Client: The target is a GNAT family N-acetyltransferase from Staphylococcus: MFEKVDVIDSALLDLLLLANPSKELLLEHLESGECFIYKNNFEVLGCYVLKEINKNRVELLDIAVSENKQGLGIGKKLLSHLFNYVKKSGYAEIIVGTGISSI

The starting nanobody is: QVQLQESGGGLVQAGGSLRLSCAVSGIIFSKHIMYWYRQAPGKQRELVAIILKRGRLVYADSAKGRFTISRDNTKNTVYLQMDNLKPEDTAVYYCNAEYDGRQYWGQGTQVTVSS

Structure prediction before any mutation:
């Protein structure tokens, strides 16, 4: 289940720090971007942070999959959701950031 | 000079509430991320909450569901509302800002929670 989040708990912060170990840079990404999570009833399985550059362009700033959930296709689910969100929102381009950890 | 002044601490019984305030001067308050930390005797200082410039919130596990960070940019003030307080919340609470690569701290305000 996908969700846009406004409040970051410590579990999500830890997941994002694995993708982007610079706390200062991560907080800047969270300041300028929207954070999306993929979760089940028990835990967050993956997340990404997306920033609008302009009306036609967004940037993927961070993407992460929980370490104990890798190899289960969660990274593909995150990208599929990202693509659908971007298309439905009317953007033409996605720039890929470098803050991606083990996906 | 960047100055941060905490207030609102005190003695409260377990289950009670306190609201901490931190008045900030010497920076453009609305352009800065604000933090609350706490330090119990003999312990390392630990993060409690963060409020970003646009109001996004980050909470430590110990604070989630009980504490609320907020800001009022017209008063240059950050707040920490603490509900359902527990004895383990006893600590000196500090507000903190980062400016130009440097950390700025207030003097701290004591919160004491009796059982």
């Amino acid at each position: 289940m996908f969700e846009k989040v406004d409040v970051i708990d410590s579990a999500l912060l830890d997941l994002l720090l694995l993708a982007n170990p610079s706390k200062e840079l991560l907080l800047e990404h969270l300041e300028s971007g929207e954070c999306f999570i993929y979760k089940n009833n028990f835990e967050v399985l993956g997340c990404y942070v997306l920033k609008e550059i302009n009306k036609n362009r967004v940037e993927l700033l961070d993407i992460a999959v929980s370490e104990n959930k890798q190899g289960l296709g969660i990274g593909k689910k995150l990208l599929s959701h990202l693509f659908n969100y971007v298309k439905k929102s009317g953007y033409a381009e996605i720039i890929v950031g470098t803050g991606i950890s083990s996906i | 000079q960047v100055q941060l002044q905490e207030s609102g601490g005190g003695l409260v019984q377990a289950g009670g509430s306190l609201r901490l305030s931190c008045a900030v001067s010497g920076i453009i308050f609305s352009k800065h991320i604000m933090y609350w930390y706490r330090q119990a005797p003999g312990k390392q200082r630990e993060l409690v909450a963060i409020i970003l410039k646009r109001g996004r919130l980050v909470y430590a596990d110990s604070a989630k569901g009980r504490f609320t960070i907020s800001r009022d940019n017209t008063k240059n003030t950050v707040y920490l509302q603490m509900d359902n307080l527990k004895p383990e919340d006893t600590a000196v609470y500090y507000c903190n800002a980062e400016y130009d690569g440097r950390q700025y701290w207030g003097q701290g305000t004591q919160v004491t929670v009796s059982s």

Consultant: Every structure and binding outcome here comes from a prediction model, not from measurement.

Client: How does L52I in CDR2 fare, numbering sequentially along the chain?

Consultant: Predicted binding is much weaker. The binder's Leu52 rests against Leu30 and Glu31 in a target helix, and with isoleucine no reliable pose emerges. Branching nearer the backbone may spoil that fit.

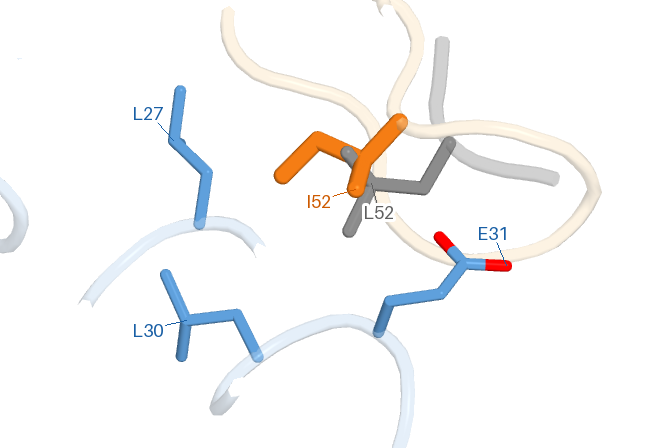
L52I near target Leu27, Leu30 and Glu31, with the old side chain gray, the new one orange and target residues blue. Dashes in these pictures mark polar contacts in a single prediction; some don't hold up in repeat predictions, and the text doesn't count them.

Client: What about I50Q with L57W, both in CDR2?

Consultant: The pair comes out far behind in the prediction, without a trustworthy pose. Ile50 originally touches target Leu27, while Leu57 hydrogen-bonds to target Ile8, backbone to backbone. Added polarity at 50 or bulk at 57 could be responsible.

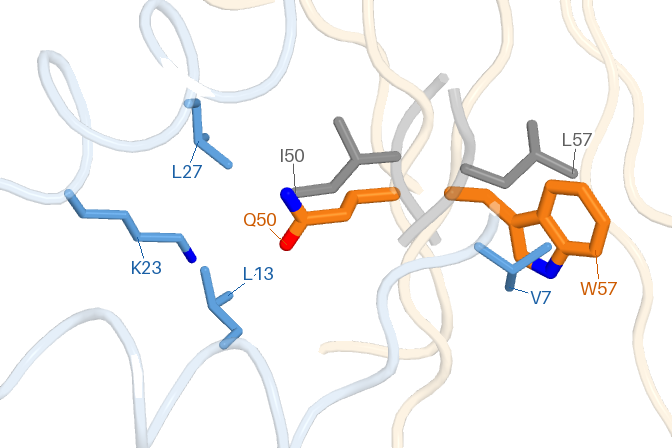
I50Q and L57W with target Val7, Leu13, Lys23 and Leu27.

Client: And R56P, in the same loop?

Consultant: It is computed to be strongly unfavorable, and the placement becomes uncertain. Arg56 contacts the target's Ile8 and Leu30, hydrogen-bonds to the Leu30 and Gly33 backbone, and forms a salt bridge with Glu34. Proline lacks that reach and may also distort the binder's backbone.

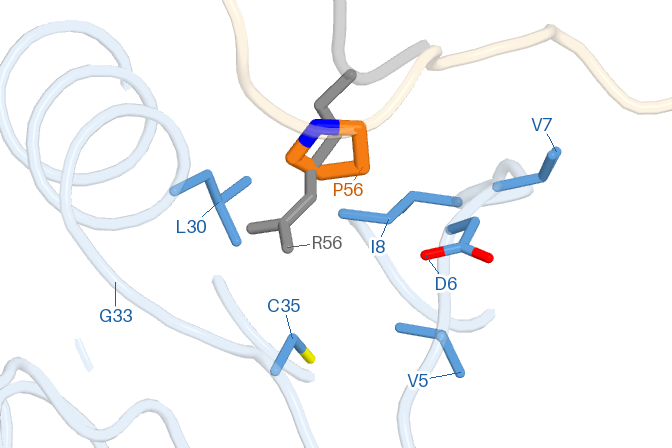
R56P amid target residues including Ile8, Leu30 and Gly33.

Client: Suppose we combine V58Y and Y59R.

Consultant: Predicted binding is weaker, with no dependable pose. In CDR2, Val58 lies against target Ile8, while Tyr59 covers Val7 and pairs its backbone with Ile8 and Ser10. Either swap could disturb this stretch.

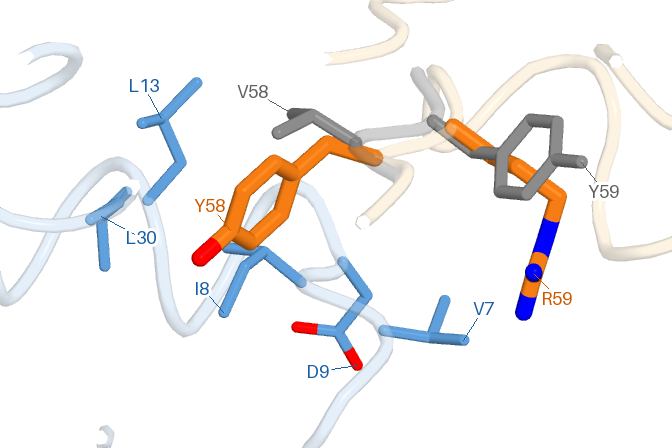
V58Y and Y59R, overlaid on the earlier pose, near target Val7, Ile8 and Asp9.

Client: What does V58T do alone?

Consultant: It falls behind in the prediction and leaves the pose unresolved. Threonine resembles valine in shape, but its hydroxyl probably suits the target's nonpolar Ile8 poorly.

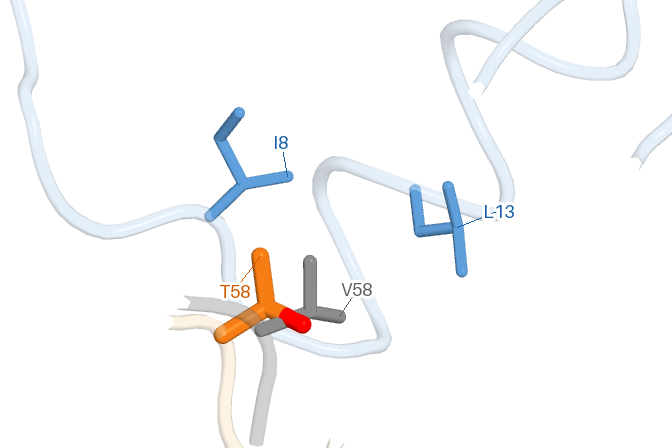
V58T beside target Ile8 and Leu13.

Client: And L57F by itself?

Consultant: That is computed to be very unfavorable, with no convincing placement. Leu57 meets target Ile8 through its backbone, so the contacts don't explain this side-chain effect. A ring may be hard to accommodate here.

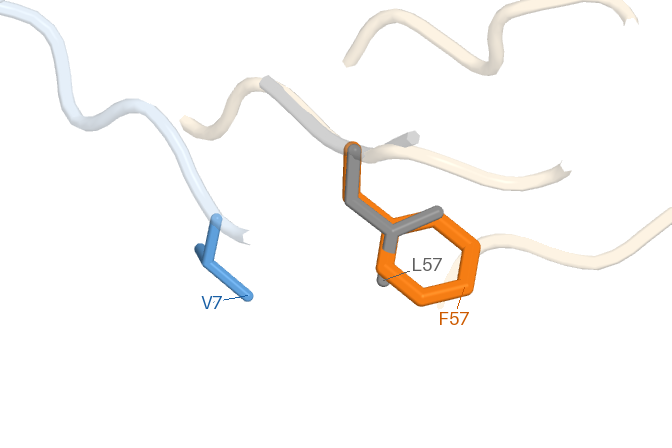
L57F next to target Val7.

Client: How about V58I?

Consultant: Predicted binding is stronger, making this candidate the current lead. Ile58 keeps the contact with target Ile8, and its extra carbon plausibly fills the space better, although the binder's Ile50 loses touch with Leu27.

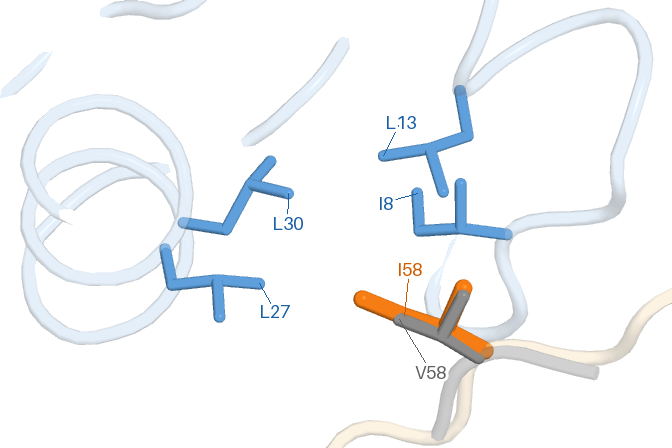
V58I with target Ile8, Leu13, Leu27 and Leu30.

Client: What if we add Y59W to that?

Consultant: It comes out behind in the prediction. Tryptophan retains the contact with target Val7 and the backbone bonds to Ile8 and Ser10, and the binder's Glu98 even moves away from the like-charged target Glu24. The contacts leave the setback unexplained.

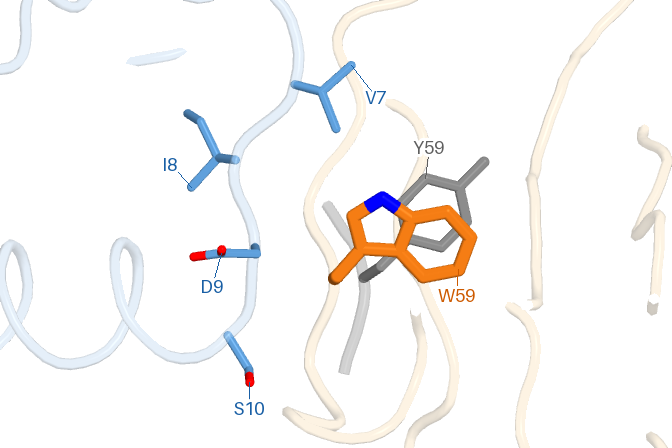
Y59W along target Val7, Ile8, Asp9 and Ser10.

Client: Is Y35R, in CDR1, any different?

Consultant: Predicted binding is essentially unchanged, so the current lead stays. Tyr35 only grazes target Lys23 and Leu27, and arginine just brushes Leu27, so little seems at stake.

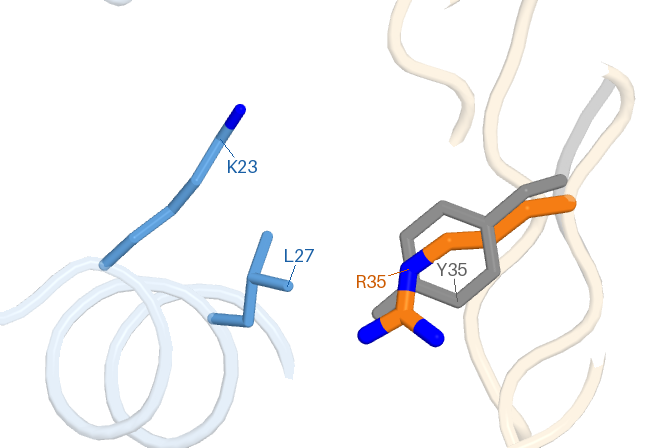
Y35R near target Lys23 and Leu27.

Client: What happens with L52H?

Consultant: The candidate lands far behind in the prediction and lacks a reliable pose. Like isoleucine, histidine seems unable to substitute for leucine against target Leu30 and Glu31, suggesting that shape matters as well as hydrophobicity.

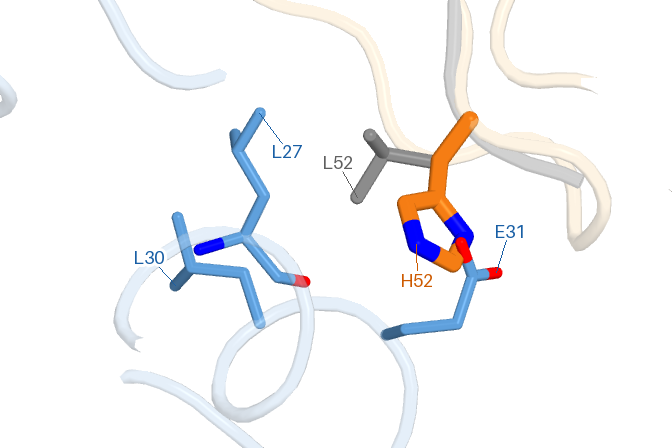
L52H, superimposed on the earlier pose, with target Leu27, Leu30 and Glu31.

Client: And I58L?

Consultant: Predicted binding is far weaker, with the placement in doubt. Valine and isoleucine both sit against target Ile8 and branch at the beta carbon, which leucine does not. Given threonine's result, the position appears to need both that branching and a nonpolar side chain.

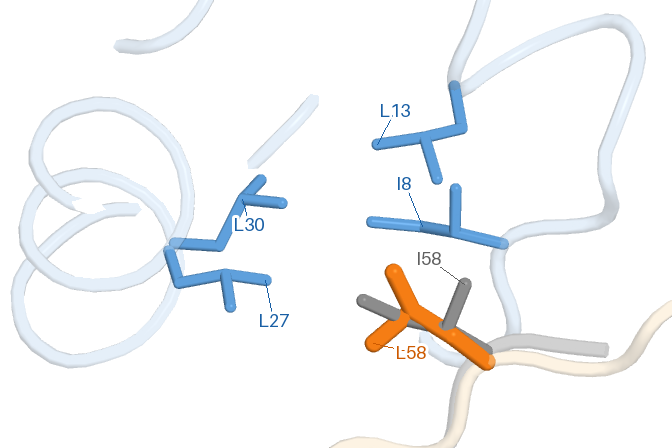
I58L among target Ile8, Leu13, Leu27 and Leu30.

Client: What about E98N in CDR3?

Consultant: It is computed to be favorable and becomes the current lead. Glu98 sits near the target's Glu24, whereas neutral asparagine makes no lasting contact. The gain probably comes from relieving charge repulsion.

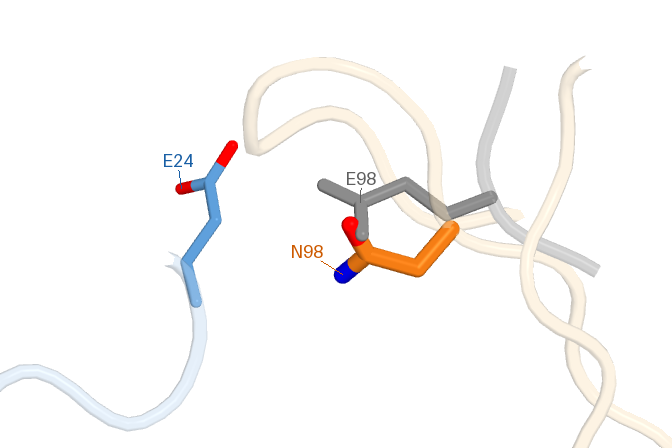
E98N and target Glu24.

Client: How do R56W and L57Y fare together?

Consultant: Predicted binding drops sharply, and no credible pose remains. In the current lead, Arg56 touches target Leu30 and hydrogen-bonds to the backbone of Val5, Asp6, Leu30 and Gly33, while Leu57 pairs with Ile8. Tryptophan could hardly reproduce that network, but the L57F result suggests the ring at 57 could be enough.

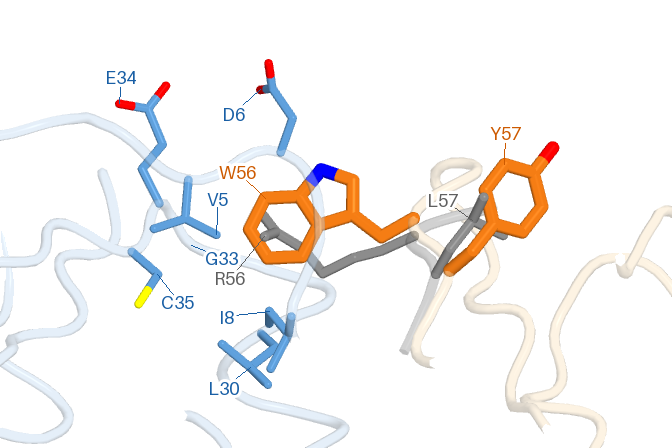
R56W and L57Y near target Val5, Asp6, Ile8, Leu30 and Gly33.

Client: And K31E in CDR1, combined with R56I?

Consultant: This candidate comes out ahead in the prediction and is the new current lead. Binder position 31 has no persistent contact before or after. Ile56 gives up arginine's hydrogen bonds and nestles against target Asp6 and Ile8. Meanwhile, the binder's Arg54 picks up bonds to the Leu30 and Gly33 backbone, and Leu57 gains a backbone bond with Asp6. That rearrangement may explain the gain, though neither swap is tested alone.

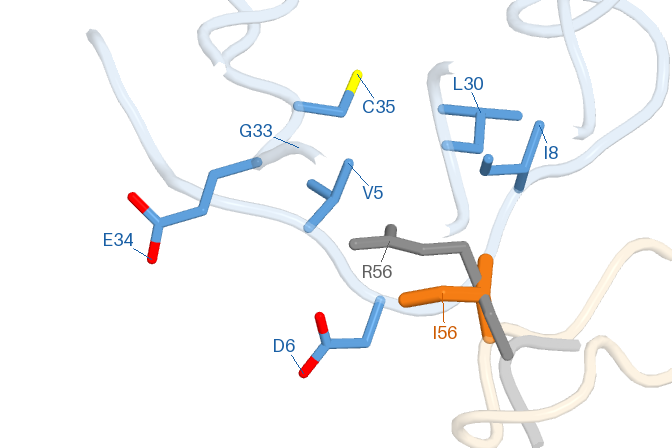
R56I with target residues including Asp6, Ile8, Leu30 and Gly33.

Client: What does K53E do in CDR2?

Consultant: It is computed to be highly unfavorable, leaving the pose uncertain. Lys53 lies against target Glu31 and hydrogen-bonds to it through its own backbone. Glutamate there would put two negative charges together, a likely source of repulsion.

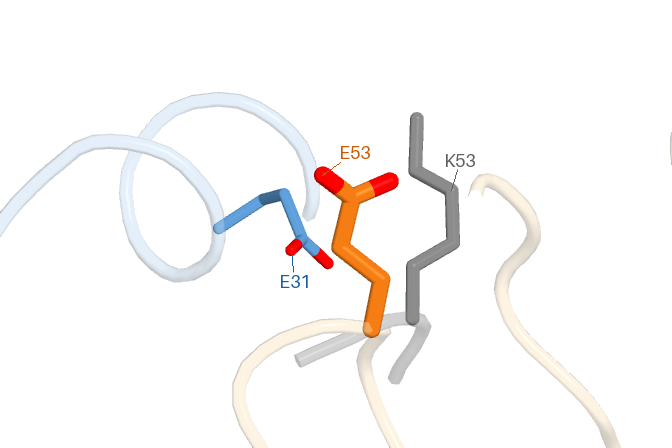
K53E beside target Glu31.

Client: How about F29V in CDR1?

Consultant: Predicted binding is stronger, so this takes over as the current lead. Neither residue contacts the target consistently, so the effect is presumably indirect. The binder's Tyr35 and Ile50 now settle against target Leu27, and Ile58 reaches Leu13. In exchange, framework Asp61 loses its hydrogen bond to target Ser10, and Lys64 its contact and salt bridge with Asp9.

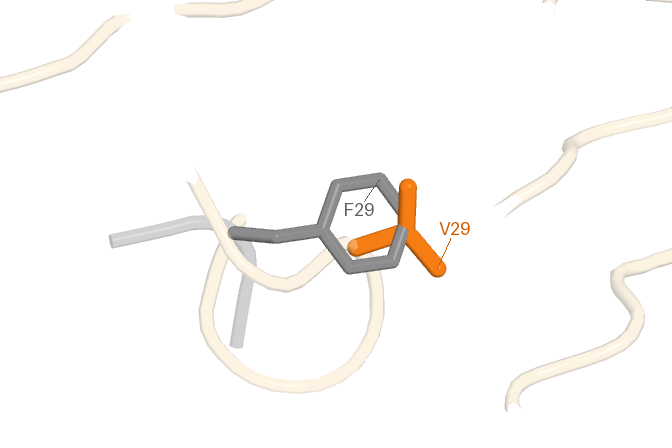
F29V, with no target residue close enough to draw.

Client: What about L52I together with Y59N?

Consultant: The pair finishes well behind in the prediction. Ile52 still touches target Leu30 and Glu31, and Asn59 keeps the backbone bonds but loses Val7. The binder's Tyr35 and Ile50 leave Leu27, while Asp61 regains Ser10. L52I is already costly alone in the starting design, so asparagine's share is unclear.

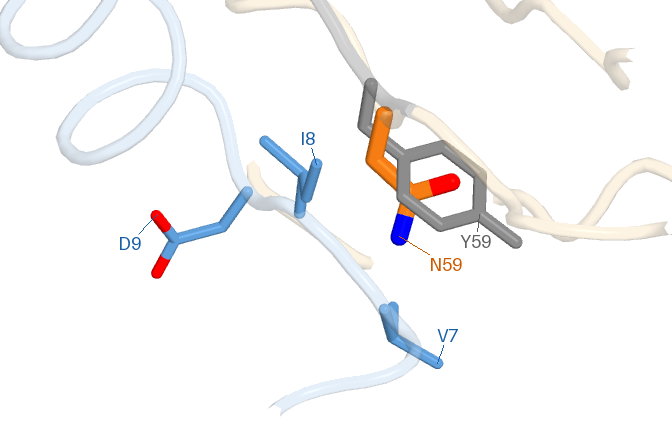
Y59N near target Val7, Ile8 and Asp9.

Client: And Y59F?

Consultant: Predicted binding is about the same, and the current lead stands. Phenylalanine preserves the contact with target Val7 and the backbone bonds to Ile8 and Ser10, so tyrosine's hydroxyl appears dispensable.

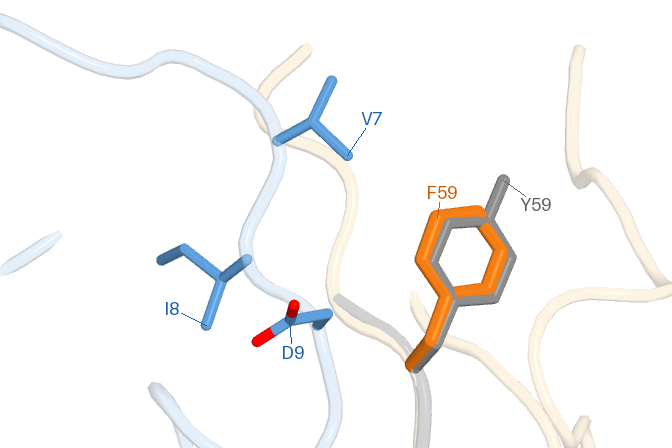
Y59F alongside target Val7, Ile8 and Asp9.

Client: Which design is best overall?

Consultant: The one carrying F29V, K31E, R56I, V58I and E98N. Its predicted binding is much stronger than the starting design's, and its interface is modelled with confidence: QVQLQESGGGLVQAGGSLRLSCAVSGIIVSEHIMYWYRQAPGKQRELVAIILKRGILIYADSAKGRFTISRDNTKNTVYLQMDNLKPEDTAVYYCNANYDGRQYWGQGTQVTVSS

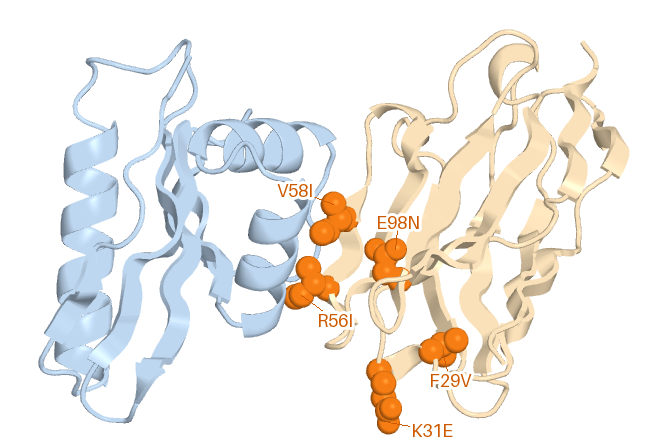
The final complex, with the target pale blue, the binder pale orange and side chains that differ from the start as orange spheres.

Client: So what does this target want from a binder?

Consultant: The predictions favor an interface carried mainly by CDR2. Binder positions 57 and 59 pair their backbones with target Asp6, Ile8 and Ser10. Leucine suits 57, while tyrosine or phenylalanine at 59 covers Val7. Position 58 does best with nonpolar, beta-branched isoleucine against Ile8 and Leu13, and isoleucine fits at 56 with Arg54 bonding to the target backbone nearby.

Along the target helix, they favor Leu52 against Leu30 and Glu31, with the binder's Ile33, Tyr35 and Ile50 on Leu27. Basic residues suit the acidic patch, with Lys53 beside Glu31 and Arg54 forming a salt bridge to Glu34. Neutral asparagine is preferred at 98, and valine at 29.

They argue against negative charge at 53 or 98, isoleucine or histidine at 52, proline at 56, aromatic rings at 57, threonine or leucine at 58, and tryptophan at 59.